# Editing a minibinder against a glycerol acyltransferase

Our target is a glycerol acyltransferase from Cytophagales.

Target sequence: MESWFVRFIGRLVIRLGGWTIEAGLPEGVKKAVLVSGPHTSNWDFIWSRFAMYSLGVGVKFTIKKEFMRFPFGPILRAMGAIPIDRSRPGAGQVGGQSSTDTIVDIFNEREYLYLIVTPEGTRDYAPNWKTGFYYVAQGANVPIFPAYLNYKNRTTGIGPRFEPTGDLDADIEALKDFYRDKQGRHPEKGIY

Starting binder: SVEEKMEIAKDKVVKIAKKLKKKILEAGGDDEDEVTMLLAIPAIKILYKIYLKLKKEEKEAKQ

The two are predicted to dock like this:
């Protein structure tokens, strides 16, 4: 739970930006994977950050450990960065532990963890999503929630719990369907 | 309470900031989100100073 003042600042900034928060996480959700979309600009990170502050959701995100070097490491850690060790692709695949397994272990070590992910992976049109978040949620036995920004009317929030069916392609398409009525800051780069 | 007084202060600061934002955007050429952040920084500073003052007064009133 974020401090009262951090939530207050979040609400201030969201109101100044003309945003309306439509929904938050259900009560009692201690751990989750939050999918963020559409992602078409760097402004998406700023507005998502303050929306999560407003909702009292202390989000974490993963980053390659190479980015944690001084002077950026302390700043990134304060923003919720969790460094992960991505072995060289060839070396990591030889008897190595996947990033998915590492993140599942992180979930299992904590009572509270809201991991935000951007499966699009780019600010451009990304018809092929990264799928690690799906397997992380399964392996850690935590729910998936779609978080969104809709620039058409400046609404934002956390959508309903998403239930994986075991059919990856169908589940990814269902998640995309949720976002299809959410307009990115650059609409031509959004989720279709 | 401190929280109630902060909400009142926030409402006043937001009204002023939104009026300034509208005038700056009417002058032309500026990105709305950039103007929002330009105004958010001083708004946060003002509200943080008020918060610290109110918390100090609350502590002193308990003595």
């Amino acid at each position: 739970m974020e401090s009262w003042f951090v939530r207050f600042i979040g609400r201030l900034v969201i109101r100044l930006g003309g945003w309306t928060i439509e929904a938050g996480l259900p009560e009692g959700v201690k751990k989750a994977v939050l999918v963020s979309g559409p992602h078409t600009s760097n402004w998406d990170f700023i507005w998502s950050r303050f929306a999560m502050y407003s909702l009292g959701v202390g989000v974490k995100f993963t980053i390659k450990k190479e980015f944690m070097r001084f002077p950026f490491g302390p700043i990134l850690r304060a923003m919720g960065a969790i460094p992960i060790d991505r072995s060289r692709p060839g070396a990591g695949q030889v008897g190595g532990q996947s990033s998915t397994d590492t993140i599942v272990d992180i979930f299992n070590e904590r009572e509270y963890l809201y991991l935000i992910v951007t499966p699009e992976g780019t600010r451009d049109y990304a018809p092929n999503w990264k799928t690690g978040f799906y397997y992380v949620a399964q392996g850690a036995n935590v729910p998936i929630f779609p978080a969104y920004l809709n620039y058409k009317n400046r609404t934002t929030g956390i959508g309903p719990r998403f239930e994986p069916t075991g059919d990856l392609d169908a589940d990814i398409e269902a998640l995309k369907d949720f976002y299809r009525d959410k307009q990115g800051r650059h609409p031509e780069k959004g989720i279709y | 309470s401190v929280e109630e007084k902060m909400e009142i202060a926030k409402d006043k600061v937001v009204k002023i900031a939104k009026k300034l934002k509208k005038k700056i955007l009417e002058a032309g050429g500026d990105d709305e989100d950039e103007v929002t952040m330009l105004l958010a920084i001083p708004a946060i500073k003002i509200l943080y100073k008020i918060y610290l003052k109110l918390k100090k007064e609350e502590k002193e009133a308990k003595q």

However plausible they look, all the structures and binding effects here are computed predictions, not measurements.

## Step 1: K10Q

We begin in the binder's first helix, where Lys10 rests on target Phe8 and Leu12, close to positively charged Arg11 and Arg15. Glutamine comes out ahead in the prediction, and this design becomes the running best. It keeps both nonpolar contacts and hydrogen-bonds to target Arg15 and the Phe8 backbone. The likely gain is trading charge repulsion for hydrogen bonds.

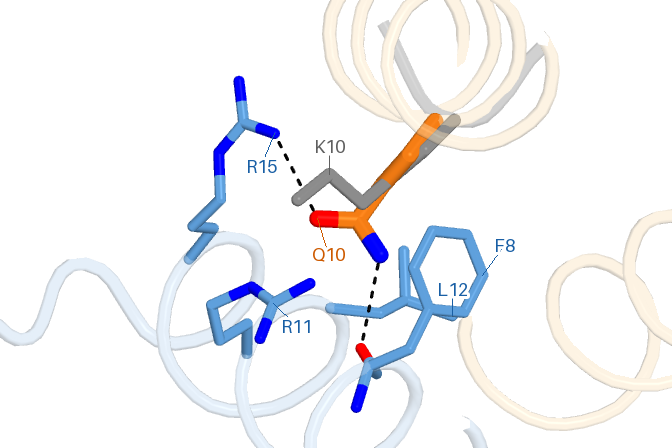
K10Q beside target Phe8, Arg11, Leu12 and Arg15, with the old side chain gray, the new orange and the target blue. Only one of the repeated predictions is pictured each time, with dashes for its possible hydrogen bonds; the discussion ignores those that don't recur across predictions.

## Step 2: E3Q, M6I, Q10S, V14R

Binder Glu3 and Met6 touch target Trp4, Gln10 makes its new bonds, and Val14 meets target Arg15 and Leu16. The prediction puts this set behind. Ser10 loses the hydrogen bonds, Arg14 brings positive charge beside target Arg15, and neighbouring salt bridges disappear. Any of these could contribute.

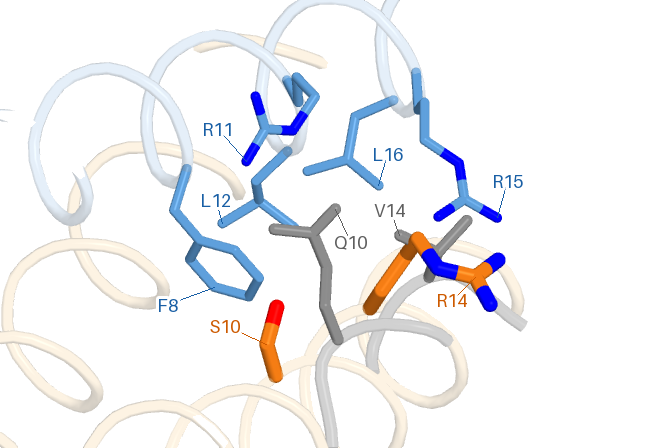
V14R and Q10S near target Phe8, Leu12 and Arg15.

## Step 3: E7D

Binder Glu7 lies against target Phe8 and forms a salt bridge with Arg11. Shortening it comes out level, so the running best stays. Aspartate keeps only the bridge, suggesting that the ring contact adds little.

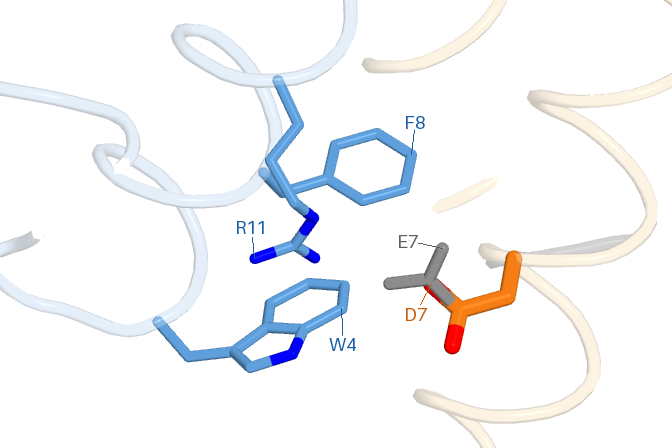
E7D with target Trp4, Phe8 and Arg11.

## Step 4: E3K, A40I, A43N, Y48Q

Binder Glu3 touches target Trp4. On the second helix, Ala40 and Ala43 graze target Leu16, while Tyr48 meets target Phe5. Together the edits come out behind. Ile40 reaches target Val13, but Asn43 and Gln48 find no lasting partner, so lost aromatic packing may be the cost.

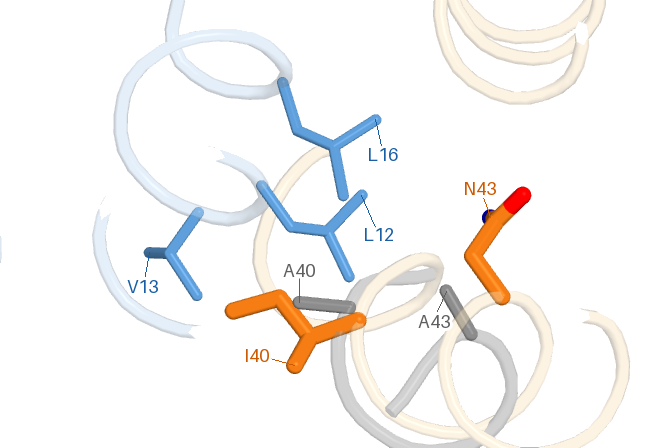
A40I and A43N near target Leu12, Val13 and Leu16.

## Step 5: E3Q, D31S, E34M, T36N

Besides Glu3, we change the binder's loop residue Asp31, paired with target Arg185; Glu34, against target Trp43; and Thr36, against target Leu16 and Trp47. This comes out far behind in the prediction. Ser31 gives up the salt bridge, and although Asn36 adds target Gly17, binder Val14 and Lys21 lose their hold on Leu16. Both losses plausibly matter.

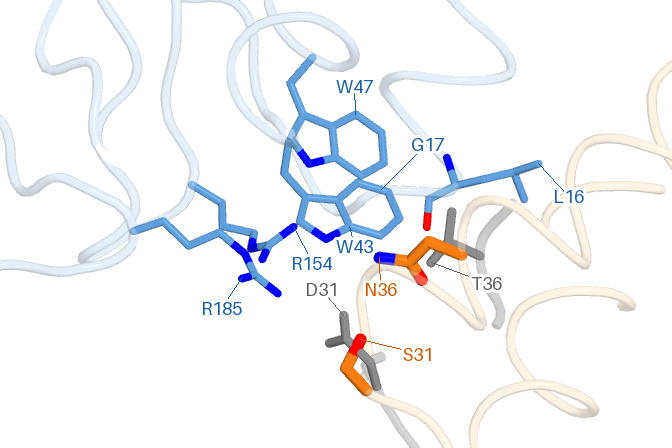
T36N and D31S with target Leu16, Gly17, Trp47 and Arg185.

## Step 6: D33W

Early in the second helix, binder Asp33 touches target Trp43 and Trp47 and pairs with Arg154 and Arg185. Tryptophan comes out behind. Notice that it touches more of the target, including Trp19, Tyr151 and the Gly17 backbone. That extra surface apparently cannot replace the aspartate's salt bridges.

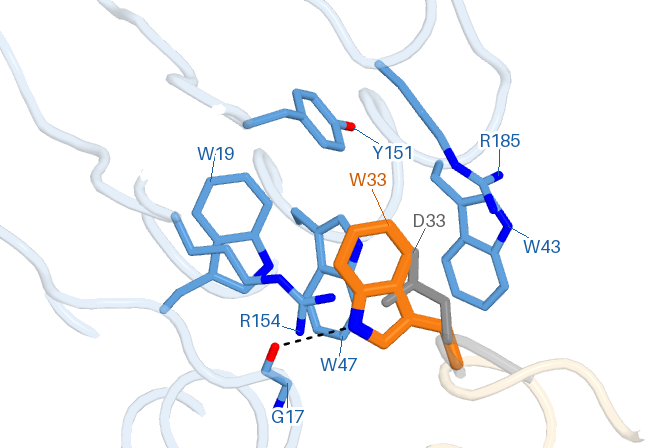
D33W among target Trp43, Trp47, Tyr151, Arg154 and Arg185.

## Step 7: E7K, D31Y, E34R, A43S

Binder Glu7, Asp31 and Glu34 meet target Arg11, Arg185 and Trp43 respectively, while Ala43 brushes target Leu12 and Leu16. In the prediction, the variant falls behind. The salt bridges at 7 and 31 vanish, and Arg34 only skims Trp43. Removing acids and adding bases probably suits this arginine-rich surface poorly.

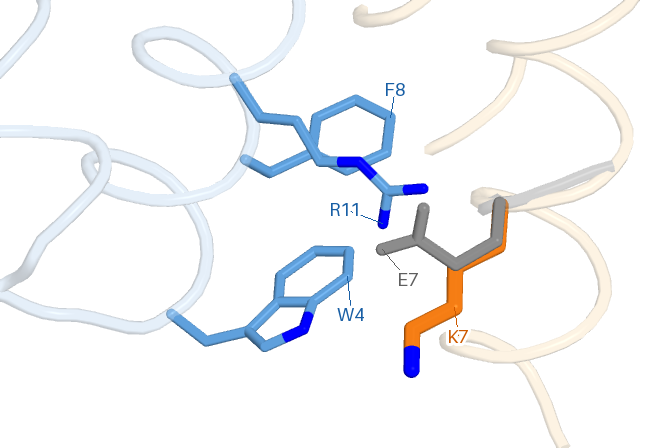
E7K beside target Trp4, Phe8 and Arg11.

## Step 8: E7D, T36S, P42K, Y51K

Binder Glu7 contacts target Phe8 and Arg11, Thr36 meets target Leu16 and Trp47, and Tyr51 covers target Trp4 and Phe5. Pro42 has no lasting partner. This combination comes out ahead, and all four edits join the running best.

Ser36 hydrogen-bonds to the target's Leu16 backbone, Asp7 keeps its bridge, and Lys51 retains Phe5. Binder Glu32 now pairs with target Arg154, and Asp33 hydrogen-bonds to Trp47. Lys42 stays off the target, but removing a proline may steady the helix. We cannot credit any one edit.

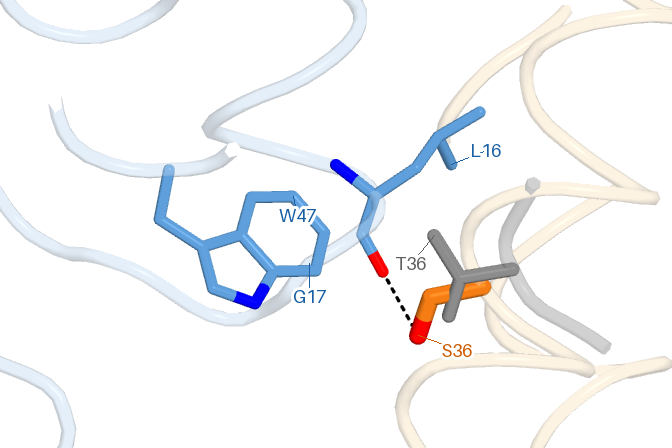
T36S with target Leu16, Gly17 and Trp47.

## Step 9: D7E

Now we revert binder Asp7, the partner of target Arg11. The prediction comes out level, and Asp7 stays. Glutamate regains target Phe8, a contact that again seems dispensable.

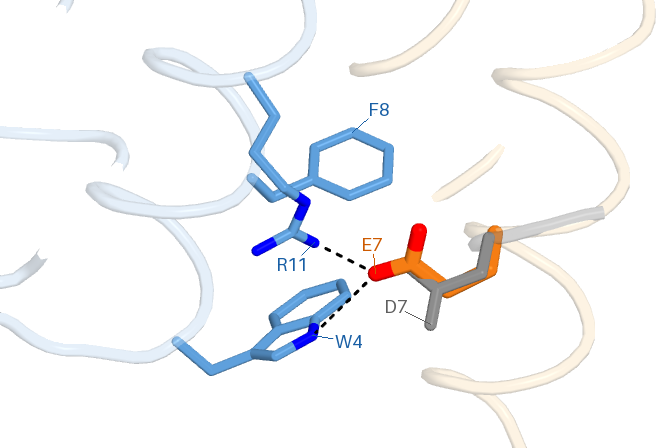
D7E near target Trp4, Phe8 and Arg11.

## Step 10: E3N, K21E, M37L, K51R

Binder Glu3 and Lys51 touch target Trp4 and Phe5 respectively, Lys21 bonds to the target's Leu16 backbone, and Met37 spans target Trp43 and Trp47. The set comes out behind. Glu21 loses that bond, Leu37 exchanges Trp47 for target Ile46, and binder Asp33 and Ser36 each lose an interaction with Trp47. A looser fit there may explain it.

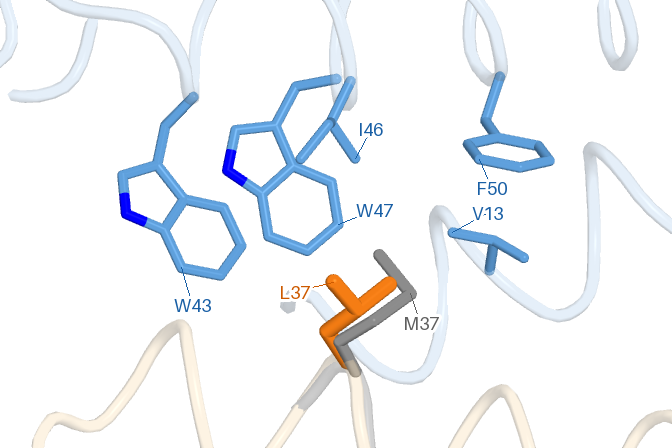
M37L among target Trp43, Ile46 and Trp47.

## Step 11: D11Q, E32R, D33K, I44K

Binder Asp11, Glu32 and Asp33 engage target Arg15, Arg154 and Arg185, while Ile44 rests on target Ile9. This variant lands far behind, with no reliable bound arrangement to inspect. Likely causes include positive charges facing arginines and a lysine entering a nonpolar patch.

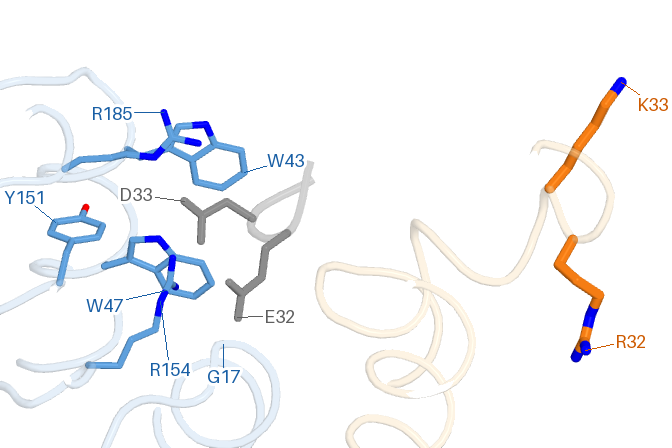
D33K and E32R laid onto the running best's pose, near target Arg154 and Arg185.

## Step 12: E3M

Near the binder's tip, Glu3 leans on target Trp4. Methionine comes out even and is not kept. It holds the same contact, while binder Glu32 loses its bridge. A greasier side chain seems to buy nothing here.

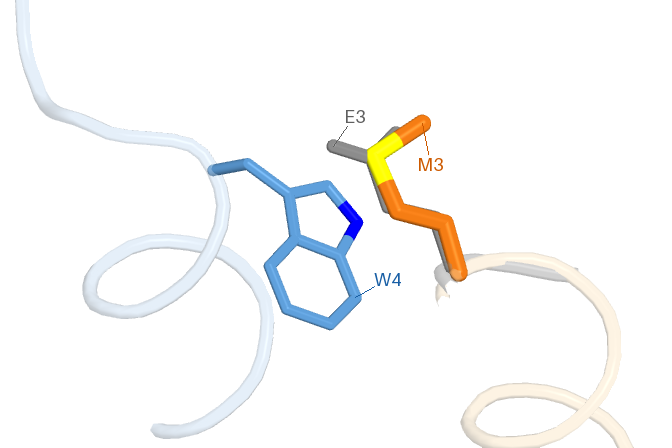
E3M beside target Trp4.

## Step 13: E3V, S36A, L47K, K51R

Binder Glu3 and Lys51 meet target Trp4 and Phe5, Ser36 bonds to target Leu16, and Leu47 covers target Phe8 and Leu12. The prediction leaves this set far behind and cannot place it with confidence. Alanine lacks serine's hydrogen-bonding hydroxyl, and Lys47 would probably bury a charge.

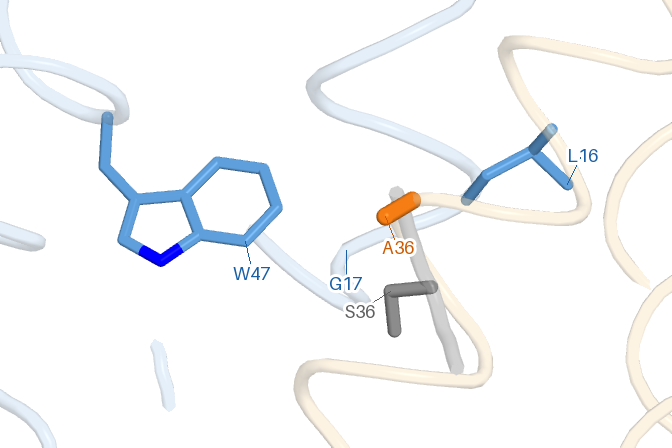
S36A laid onto the running best's pose, with target Leu16, Gly17 and Trp47.

## Step 14: E3A, D33E, E34N, L39I

Binder Glu3 touches target Trp4, Asp33 bridges target Arg154 and Arg185, and Glu34 and Leu39 skim target Trp43 and Leu16. These edits come out behind. Glu33 keeps both bridges but loses the hydrogen bond to target Trp47. Length may matter alongside charge, though the other edits cloud that reading.

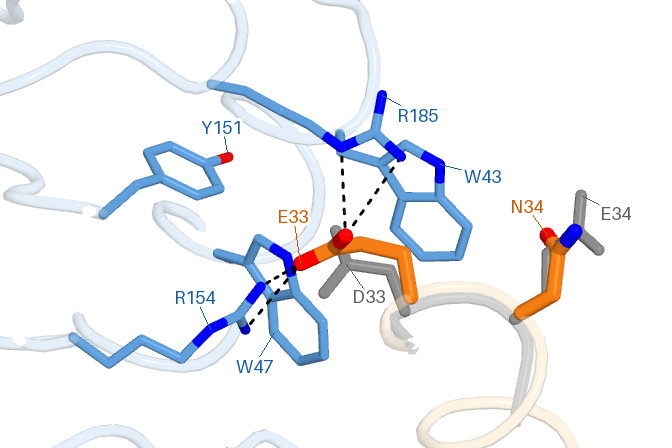
D33E and E34N near target Trp43, Trp47, Arg154 and Arg185.

## Step 15: D7G

What if we remove the side chain of binder Asp7, which pairs with target Arg11? Glycine comes out level, leaving the running best unchanged. The bridge is gone and only a glancing contact with target Phe8 appears, so this pairing probably contributes little.

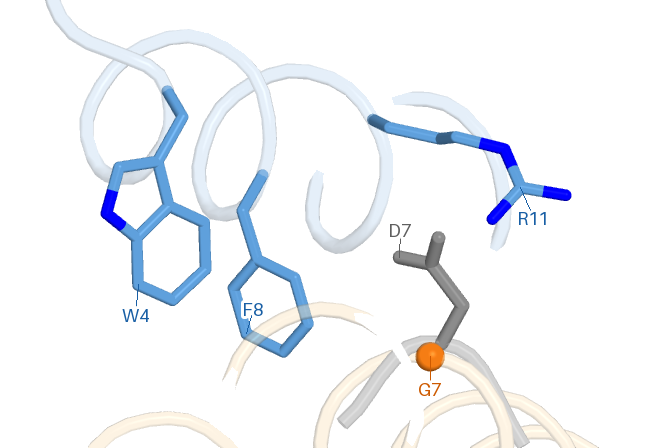
D7G with target Trp4, Phe8 and Arg11.

## Step 16: E3V

We return to binder Glu3, on target Trp4. Valine draws level in the prediction and is not adopted. It still touches Trp4, now joined by binder Lys51, while Glu32 loses its bridge. This suggests that step 13 suffered from its other edits.

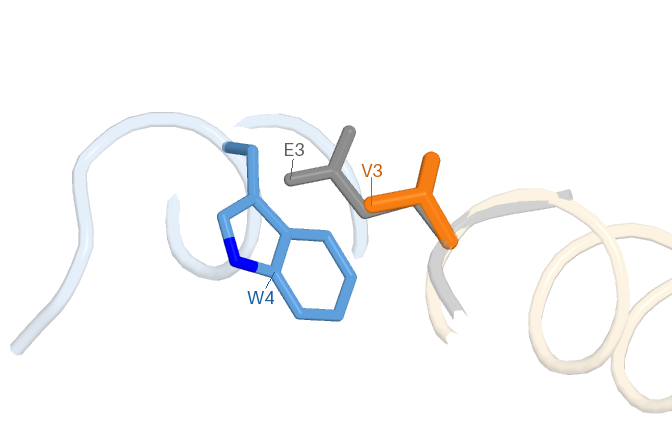
E3V beside target Trp4.

## Step 17: M6V, A17S, E32F, I44V

Binder Met6 covers target Trp4 and Phe8, while Ala17, Glu32 and Ile44 meet target Leu16, Arg154 and Ile9 respectively. The result comes out far behind. Val6 loses Phe8, Phe32 touches Arg154 without a salt bridge, and the others keep their partners. Smaller side chains may loosen packing, but the contacts don't fully explain so large a drop.

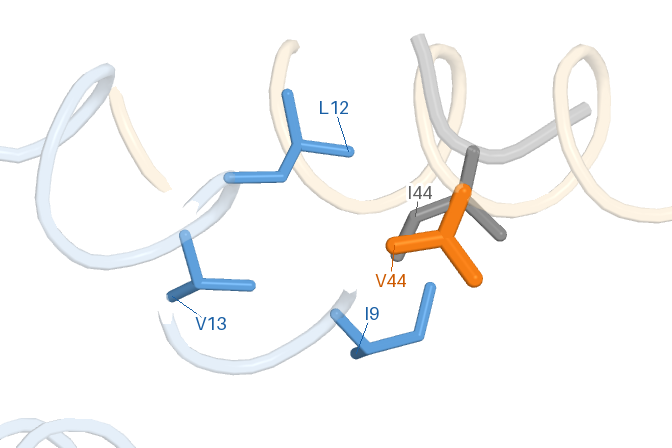
I44V near target Ile9, Leu12 and Val13.

## Step 18: E3A, M6F, A43E, I44A

Binder Glu3 and Met6 touch target Trp4, while Ala43 and Ile44 sit on target Leu12 and Ile9. In the prediction this set comes out far behind, without a trustworthy placement. Adding charge at 43 while shrinking 44 plausibly spoils the nonpolar face.

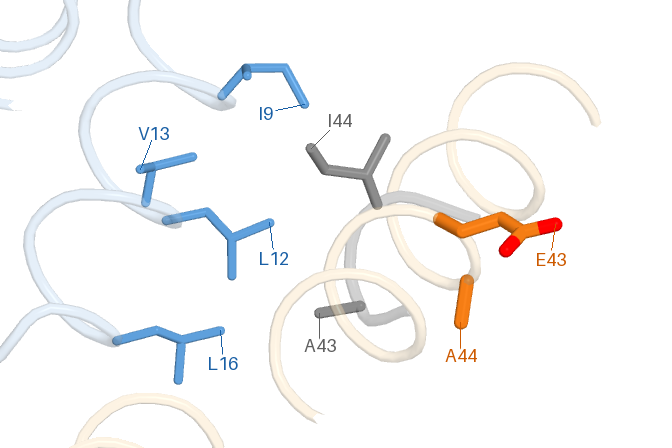
A43E and I44A laid onto the running best's pose, near target Ile9, Leu12 and Leu16.

## The overall best and what the target wants

The best design comes from step 8. It carries E7D, K10Q, T36S, P42K and Y51K, and comes out far ahead of the start, with a confidently predicted interface.

Final binder: SVEEKMDIAQDKVVKIAKKLKKKILEAGGDDEDEVSMLLAIKAIKILYKIKLKLKKEEKEAKQ

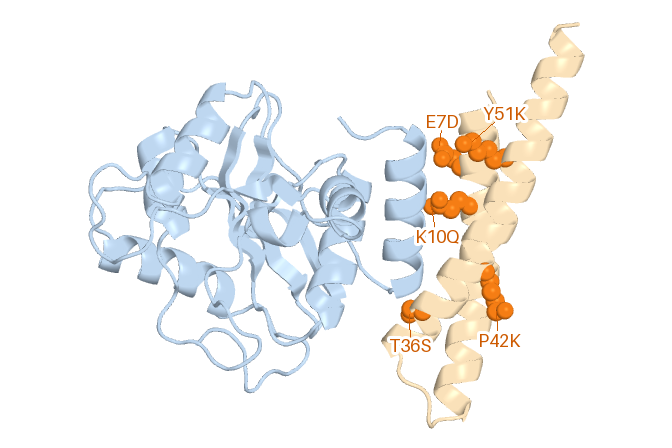
The final complex, with the target pale blue, the binder pale orange and changed side chains as orange spheres.

So what do the predictions favor? First, a nonpolar face: binder Met6, Val14, Ala43, Ile44, Leu47 and Tyr48 cover the target helix from Trp4 to Leu16, and Met37 meets target Trp43 and Trp47. Second, acids facing arginines, particularly a short aspartate at binder position 33, supported by Asp11 and Asp31. Third, neutral hydrogen bonders: glutamine at 10, the only edit to come out ahead alone, and perhaps serine at 36 in a proline-free helix. Positions 3 and 7 tolerate every single edit tried.

The predictions disfavor positive charge beside the target's arginines, bulk at 33, and charged or smaller residues on the nonpolar face, though much of that evidence comes from grouped edits.